# Designing a minibinder against a Mor transcription activator domain

A tryptophan in a loop is the most distinctive residue of this site, which otherwise consists largely of helices mixing nonpolar and charged side chains. The target is a Mor transcription activator domain-containing protein from Oceanidesulfovibrio, and the binder is a helical protein of 68 residues. All structures and binding changes here are computed predictions, not experimental observations.

Target sequence: MDAIQQEARHGAGLAPGGSEEMQEWSALDWDALPRGLREIKDLIGPGAALILAEEYGGGQLYVPCRIRESHPLVQLIGHEKVQRLSLAYGGDKLHVPKVDAIERQFRRRRILSLRQTGRSIASLAREFNLTCRRVRQICSA

Starting binder: SEEERAKEEFYRLLRLFERFLERGDKEALEEAKRIAERLLREREMGKSRYLPKRGELIEQVLEALRRQ

Backbone model:
């Protein structure tokens, strides 16, 4: 009775190359970002989410219930992705974080990664144009 | 302005890379790489204030592109 129940196939290993590469592409620590941006990224992908953060960061994004091709969001990220947003958030305003917060997250991660390869605090401070104290703060975990 | 143009080029890069990731469009990937190299050269030349402002974001996108 051993093989019958295994005919239900899960082809996770056959996912389009985009799925695994999307995980690599989204190396940004999305869990450290505001919930609204993580939800947007999950709906429309990291690239489109970054475009919205650049265009609307620090403010609110009104998500239309009805989508016209002339709508600015369609010009930015395309009709299909706006449709995904509208299904989830149509009629709402979403707070979008500034891209600067995302930049700081990337910088922190790169400093931590380089520290683990043996780079000195002083070397990192010079490379990133920070004080040694600031690099030490970033690296103290 | 040069800032707006550089931003539009970066958006095109992001859209092309995402098309590759979603659809396997290798021509989109190669164009995204060309845009990235151009933006890096422009940053080194000081052509726009946008590119230095977003330097870390651009570097992370380039790293993702290199893995392709």
């Amino acid at each position: 009775m051993d093989a019958i129940q295994q005919e239900a196939r899960h082809g996770a290993g056959l996912a389009p190359g985009g799925s695994e590469e999307m995980q690599e592409w989204s190396a940004l620590d999305w869990d450290a970002l505001p919930r609204g941006l993580r939800e947007i990224k999950d709906l429309i992908g990291p690239g489109a989410a970054l475009i919205l953060a650049e265009e609307y960061g620090g403010g609110q994004l009104y998500v239309p219930c009805r989508i016209r091709e002339s709508h600015p969001l369609v010009q930015l990220i395309g009709h299909e992705k706006v449709q995904r947003l509208s299904l989830a958030y149509g009629g709402d305003k979403l707070h979008v974080p500034k891209v600067d917060a995302i930049e700081r997250q990337f910088r922190r991660r790169r400093i931590l990664s380089l520290r683990q390869t043996g780079r000195s605090i002083a070397s990192l401070a010079r490379e990133f144009n920070l004080t040694c104290r600031r690099v030490r703060q970033i690296c103290s975990a | 302005s040069e800032e707006e143009r550089a931003k539009e080029e970066f958006y095109r890069l992001l859209r092309l890379f995402e098309r590759f990731l979603e659809r396997g469009d290798k021509e989109a990937l190669e164009e995204a790489k060309r845009i990235a190299e151009r933006l890096l050269r422009e940053r080194e030349m000081g052509k726009s204030r946008y590119l230095p402002k977003r330097g870390e974001l651009i570097e992370q996108v380039l790293e993702a592109l290199r893995r392709q």

The binder's first helix runs past target W25, I51, E55 and K81, while its third faces target E103, F106 and R110. Each candidate is made from the best design so far, the parent, and compared with it.

## Candidate 1: F20Y/L57F

With F20Y/L57F, predicted binding weakens sharply. In helix 3, the binder's L57 rests against target L50, E103 and F106 and hydrogen-bonds to E103 through its backbone. Phenylalanine loses both that bond and F106, and the pose shifts. In helix 1, Y20 reaches target E21, where F20 had no steady partner. This pair alone cannot assign blame.

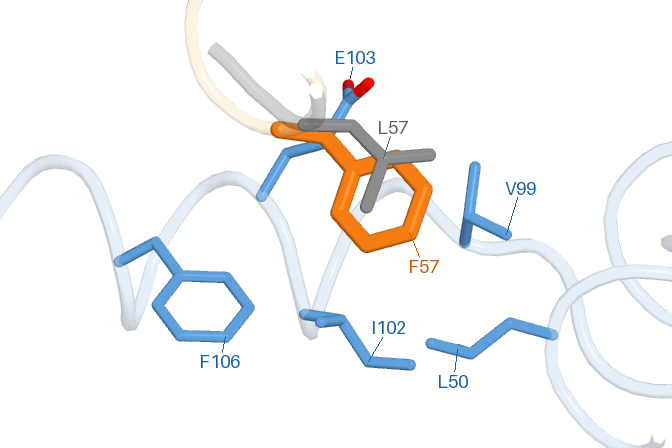
L57F near target L50, E103 and F106, with the old side chain gray, the new one orange and target residues blue. Here and below, any dashes link polar atoms that lie close in one sampled model; the text counts only contacts that most of the models share.

## Candidate 2: Q60Y

The predicted effect of Q60Y on binding is about neutral. The helix 3 glutamine touches only target F106, whereas tyrosine also lies against W25, A27 and L28 and hydrogen-bonds to the W25 backbone. The pose shifts, and the extra contacts bring no clear benefit, so the parent stays.

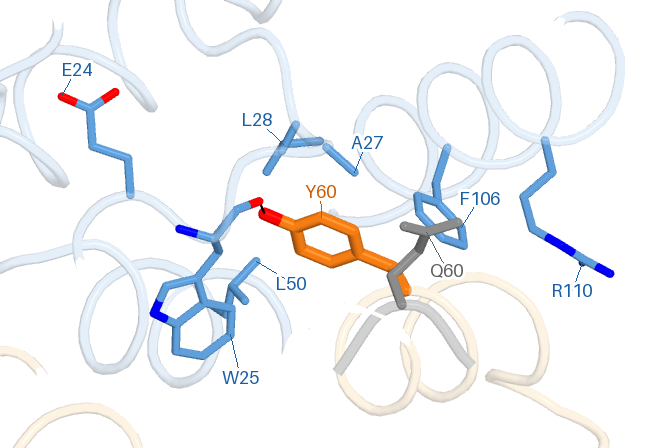
Q60Y with target W25, A27, L28 and F106.

## Candidate 3: L14M/K53R

Think of L14M/K53R as a large downgrade to predicted binding. Binder L14, in helix 1, sits on a nonpolar patch formed by target W25, L50 and I51. Methionine keeps all three and adds G47, while position 53 only grazes target E103 as either lysine or arginine. These contacts do not explain the drop, and neither substitution is isolated.

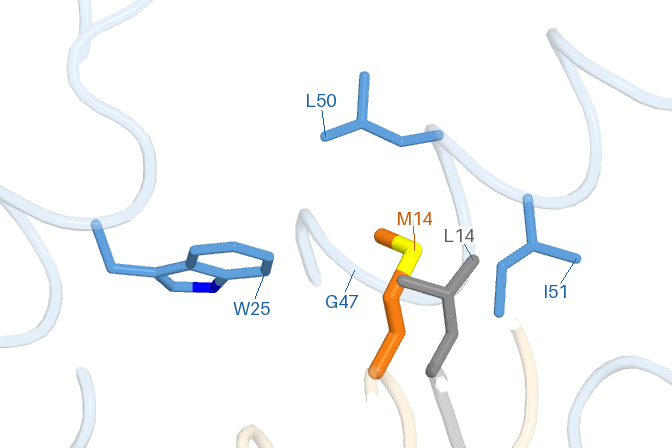
L14M with target W25, G47, L50 and I51.

## Candidate 4: L57F

The model says L57F alone greatly weakens the interface. The ring touches target L50 and I102 but gives up F106 and the backbone hydrogen bond to E103, and binder R54 loses its salt bridge to target D100. Phenylalanine is probably too bulky to let helix 3 seat properly, which could also account for candidate 1.

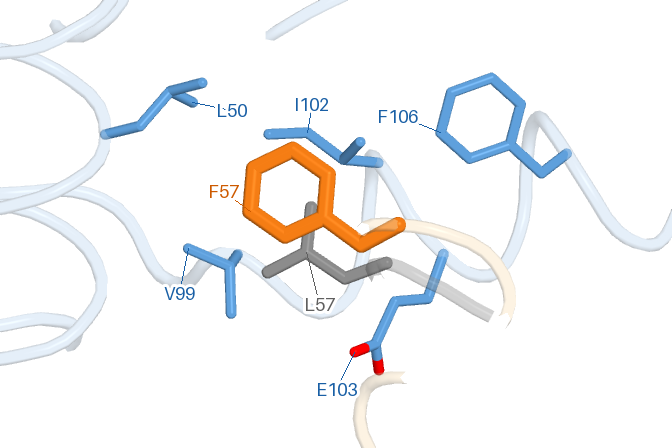
L57F among target L50, V99, I102, E103 and F106.

## Candidate 5: R15K

For R15K, the prediction is that binding worsens. The helix 1 arginine hydrogen-bonds to the backbone of target L76. Lysine keeps the charge and that bond, and adds a bond to the Q75 backbone and contact with I51, so the contacts offer no clear reason for the loss.

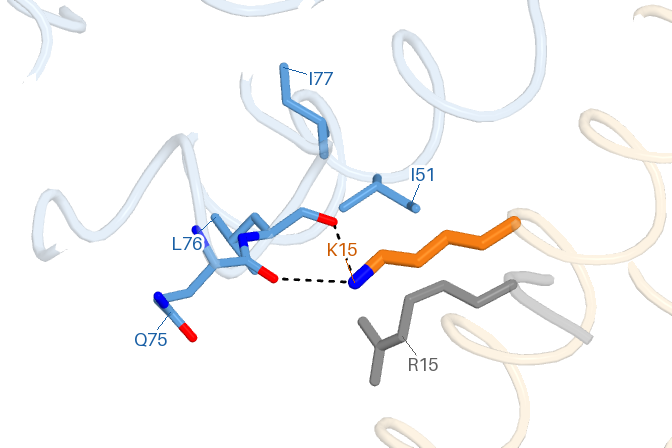
R15K near target I51, Q75 and L76.

## Candidate 6: L21I

With L21I, modelled binding weakens. Near the end of helix 1, binder L21 lies against M22 and W25 in the target's loop. Isoleucine barely brushes M22 and loses W25, as does binder L14. Branching closer to the backbone seems to cost the reach this position needs.

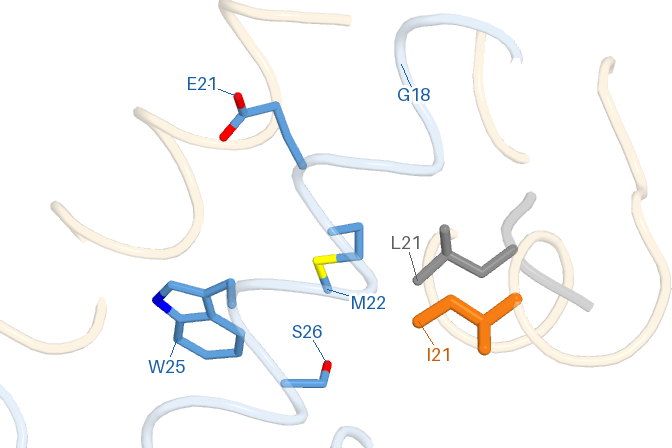
L21I beside target M22 and W25.

## Candidate 7: L21K

Judged against the parent, L21K reduces predicted binding. Lysine is long enough, but makes no steady contact with the target, presumably because its charged tip prefers solvent. Both replacements thus give up leucine's nonpolar fit against the tryptophan.

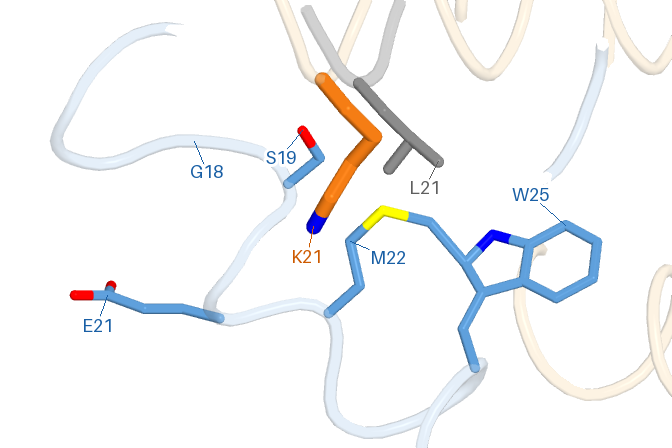
L21K beside target E21, M22 and W25.

## Candidate 8: Y11L

Y11L counts as a roughly neutral substitution for predicted binding. The helix 1 tyrosine covers target I51, E54, E55 and L76 and hydrogen-bonds to E55. Leucine drops the bond and L76, while binder G55 and E56 gain contacts with target E103. The ring and its hydroxyl appear dispensable, but the parent is kept.

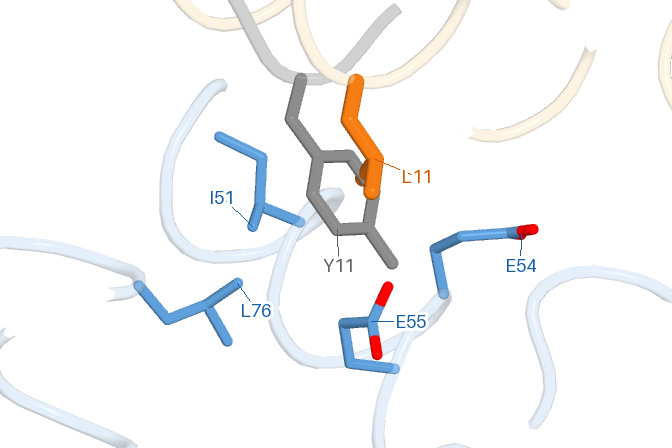
Y11L with target I51, E54, E55 and L76.

## Candidate 9: K7Q/Y50E

In the model, K7Q/Y50E severely weakens the interface, and the binder cannot be placed with confidence. In the parent, K7 of helix 1 forms a salt bridge with target E55, and both it and Y50 of helix 3 lean on target E54. Removing a positive charge and adding a negative one beside two glutamates plausibly causes repulsion, though the two effects cannot be separated.

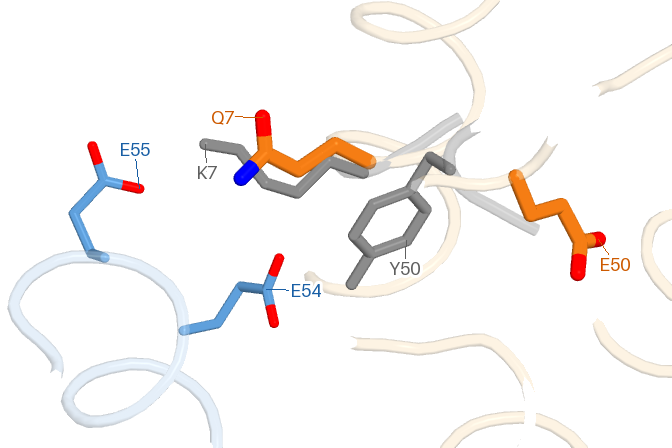
K7Q/Y50E with target E54 and E55.

## Candidate 10: E56R/R67E

The computed consequence of E56R/R67E is that binding worsens. Binder E56, in helix 3, lies against target F106 and R107, pairs with R110 and hydrogen-bonds to E103 through its backbone. Arginine only rests on E103, the pose shifts, and binder L57 loses its backbone bond too. E67, replacing an arginine that hardly touched the target, takes over the R110 salt bridge. Relocating that charge pair apparently does not replace the original network.

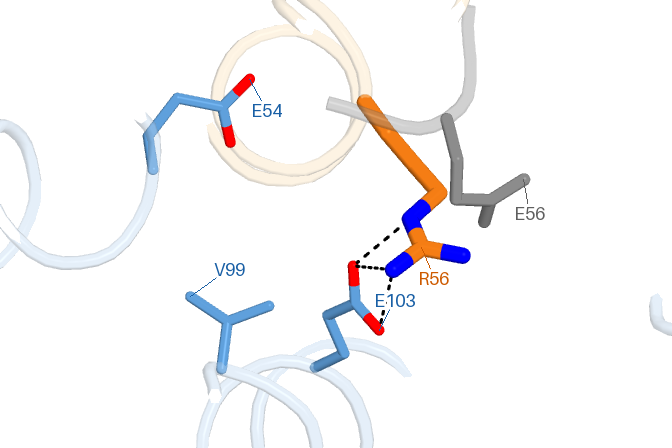
E56R with target E54, V99 and E103, the old binder laid onto the new pose.

## Candidate 11: E22H

With E22H, binding is expected to weaken. Binder E22, at the end of helix 1, forms a salt bridge with target K81. Histidine trades this for contact with target M22, which suggests that the charge pair is worth more.

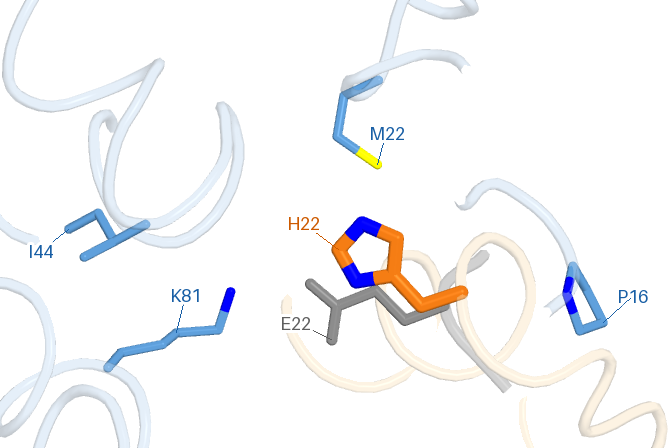
E22H near target M22 and K81.

## Candidate 12: E22K/E56N

The effect of E22K/E56N is a reduction in predicted binding. Binder K22 puts a like charge beside target K81, and nearby binder E18 loses its hold on target G45 and G47. N56 hydrogen-bonds to target E103 but gives up F106 and the R110 salt bridge. Either lost charge pair could be responsible.

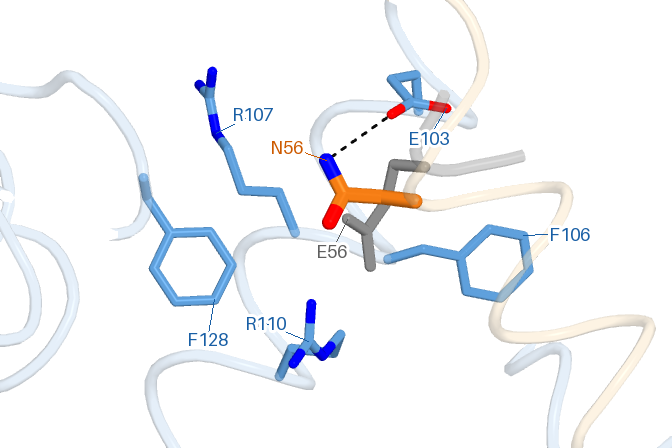
E56N with target E103, F106, R107 and R110.

## Candidate 13: L14R

Think of L14R as a major downgrade in predicted binding. No reliable pose emerges, so the new contacts are unknown. The leucine sits against target W25, L50 and I51, where a large charged group would probably be both crowded and poorly solvated.

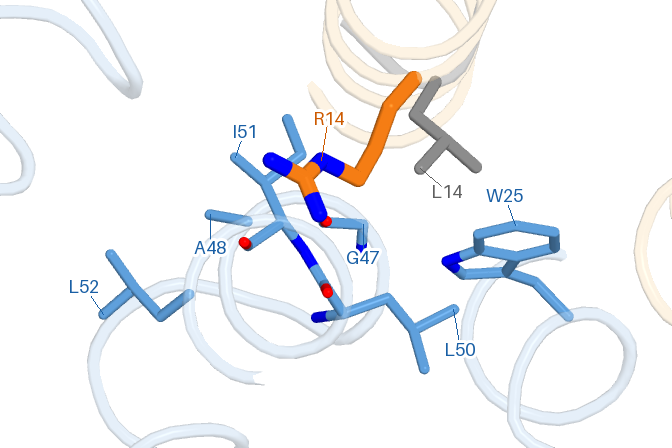
L14R near target W25, L50 and I51, the variant laid onto the parent's pose.

## Candidate 14: L57I

The model says L57I strengthens the interface. Isoleucine keeps target L50, E103 and F106, preserves the backbone hydrogen bond and adds I102, while binder E56 also settles against E103. Phenylalanine reached I102 too, but at the expense of F106 and the bond, so the pocket seems to prefer a compact aliphatic side chain. This candidate becomes the parent.

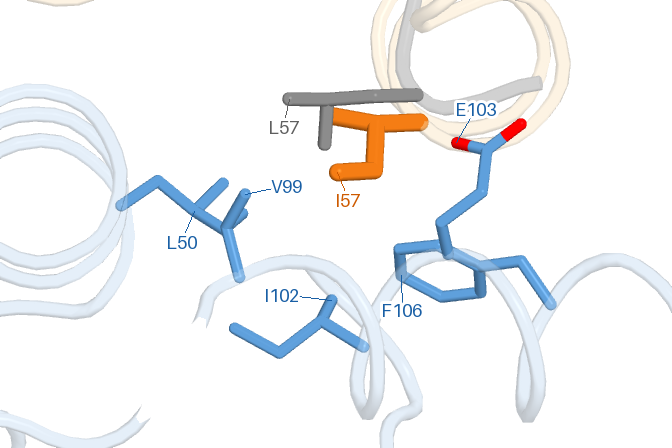
L57I among target L50, V99, I102, E103 and F106.

## Candidate 15: Y11R

For Y11R, the prediction is that binding improves. Arginine leaves target I51 and L76, forms salt bridges with E54 and E55, and hydrogen-bonds to the E54 backbone. The pose shifts: binder F10 and L14 meet target E54 and binder E18 meets I51, while K7 loses both glutamates and L14 leaves W25. The gain may come from charge pairing, the reseating of helix 1, or both. Y11R is carried forward with L57I.

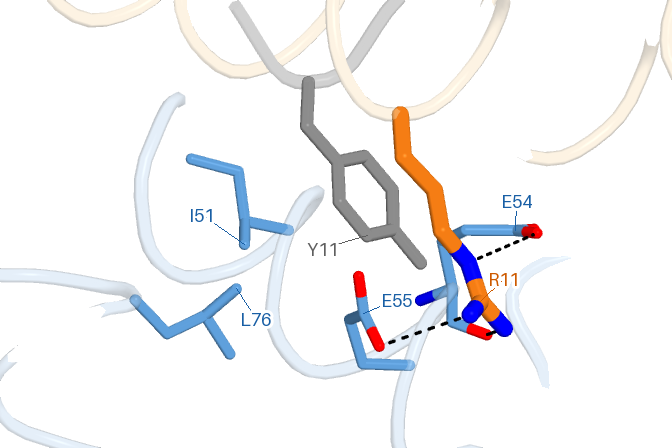
Y11R with target I51, E54, E55 and L76.

## Candidate 16: R11M/G55A

With R11M/G55A, predicted binding improves again. Methionine simply lies against target E54, giving up the arginine's salt bridges, but binder K7 regains its bridge to E55 and binder G24 forms a backbone hydrogen bond with target E21. In helix 3, A55 keeps the backbone bond that glycine made to target E103 and may steady the helix. Neither substitution can be credited alone, and both are kept.

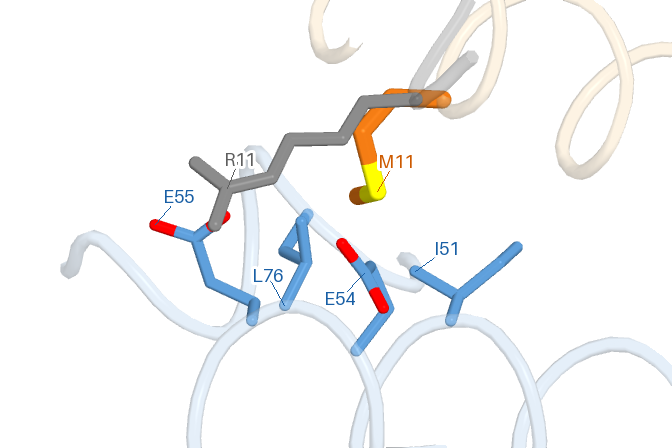
R11M with target I51, E54, E55 and L76.

## What the predictions favor

The best design is candidate 16, which differs from the start by Y11M/G55A/L57I. It is predicted to bind far better, with a confidently modelled interface.

Final binder: SEEERAKEEFMRLLRLFERFLERGDKEALEEAKRIAERLLREREMGKSRYLPKRAEIIEQVLEALRRQ

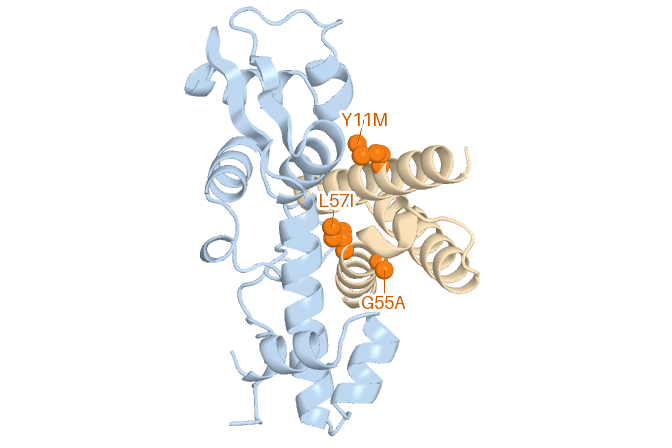
The final complex, with the target pale blue, the binder pale orange and side chains that differ from the start as orange spheres.

The predictions favor closely fitted aliphatic side chains at the nonpolar contacts. Binder position 57 does best with isoleucine against target V99, I102 and F106. Leucine suits position 14, on target L50 and I51, and position 21, which shares target W25 with binder F17.

Around these, the target is best met by complementary charges: binder E18 and E22 for K81, E56 for R110, and K7 and R54 for the acidic group of E54, E55 and D100. The backbone of binder residues 55 to 57 hydrogen-bonds to target E103, and arginine is preferred to lysine at binder position 15. Position 11 is permissive, accepting nonpolar or basic side chains, with methionine alongside A55 the best combination tried.

The things to avoid are phenylalanine at 57, arginine at 14, isoleucine or lysine at 21, and the loss or reversal of the charge pairs at 22 and 56. Extra contacts alone, as with Q60Y and R15K, need not improve predicted binding.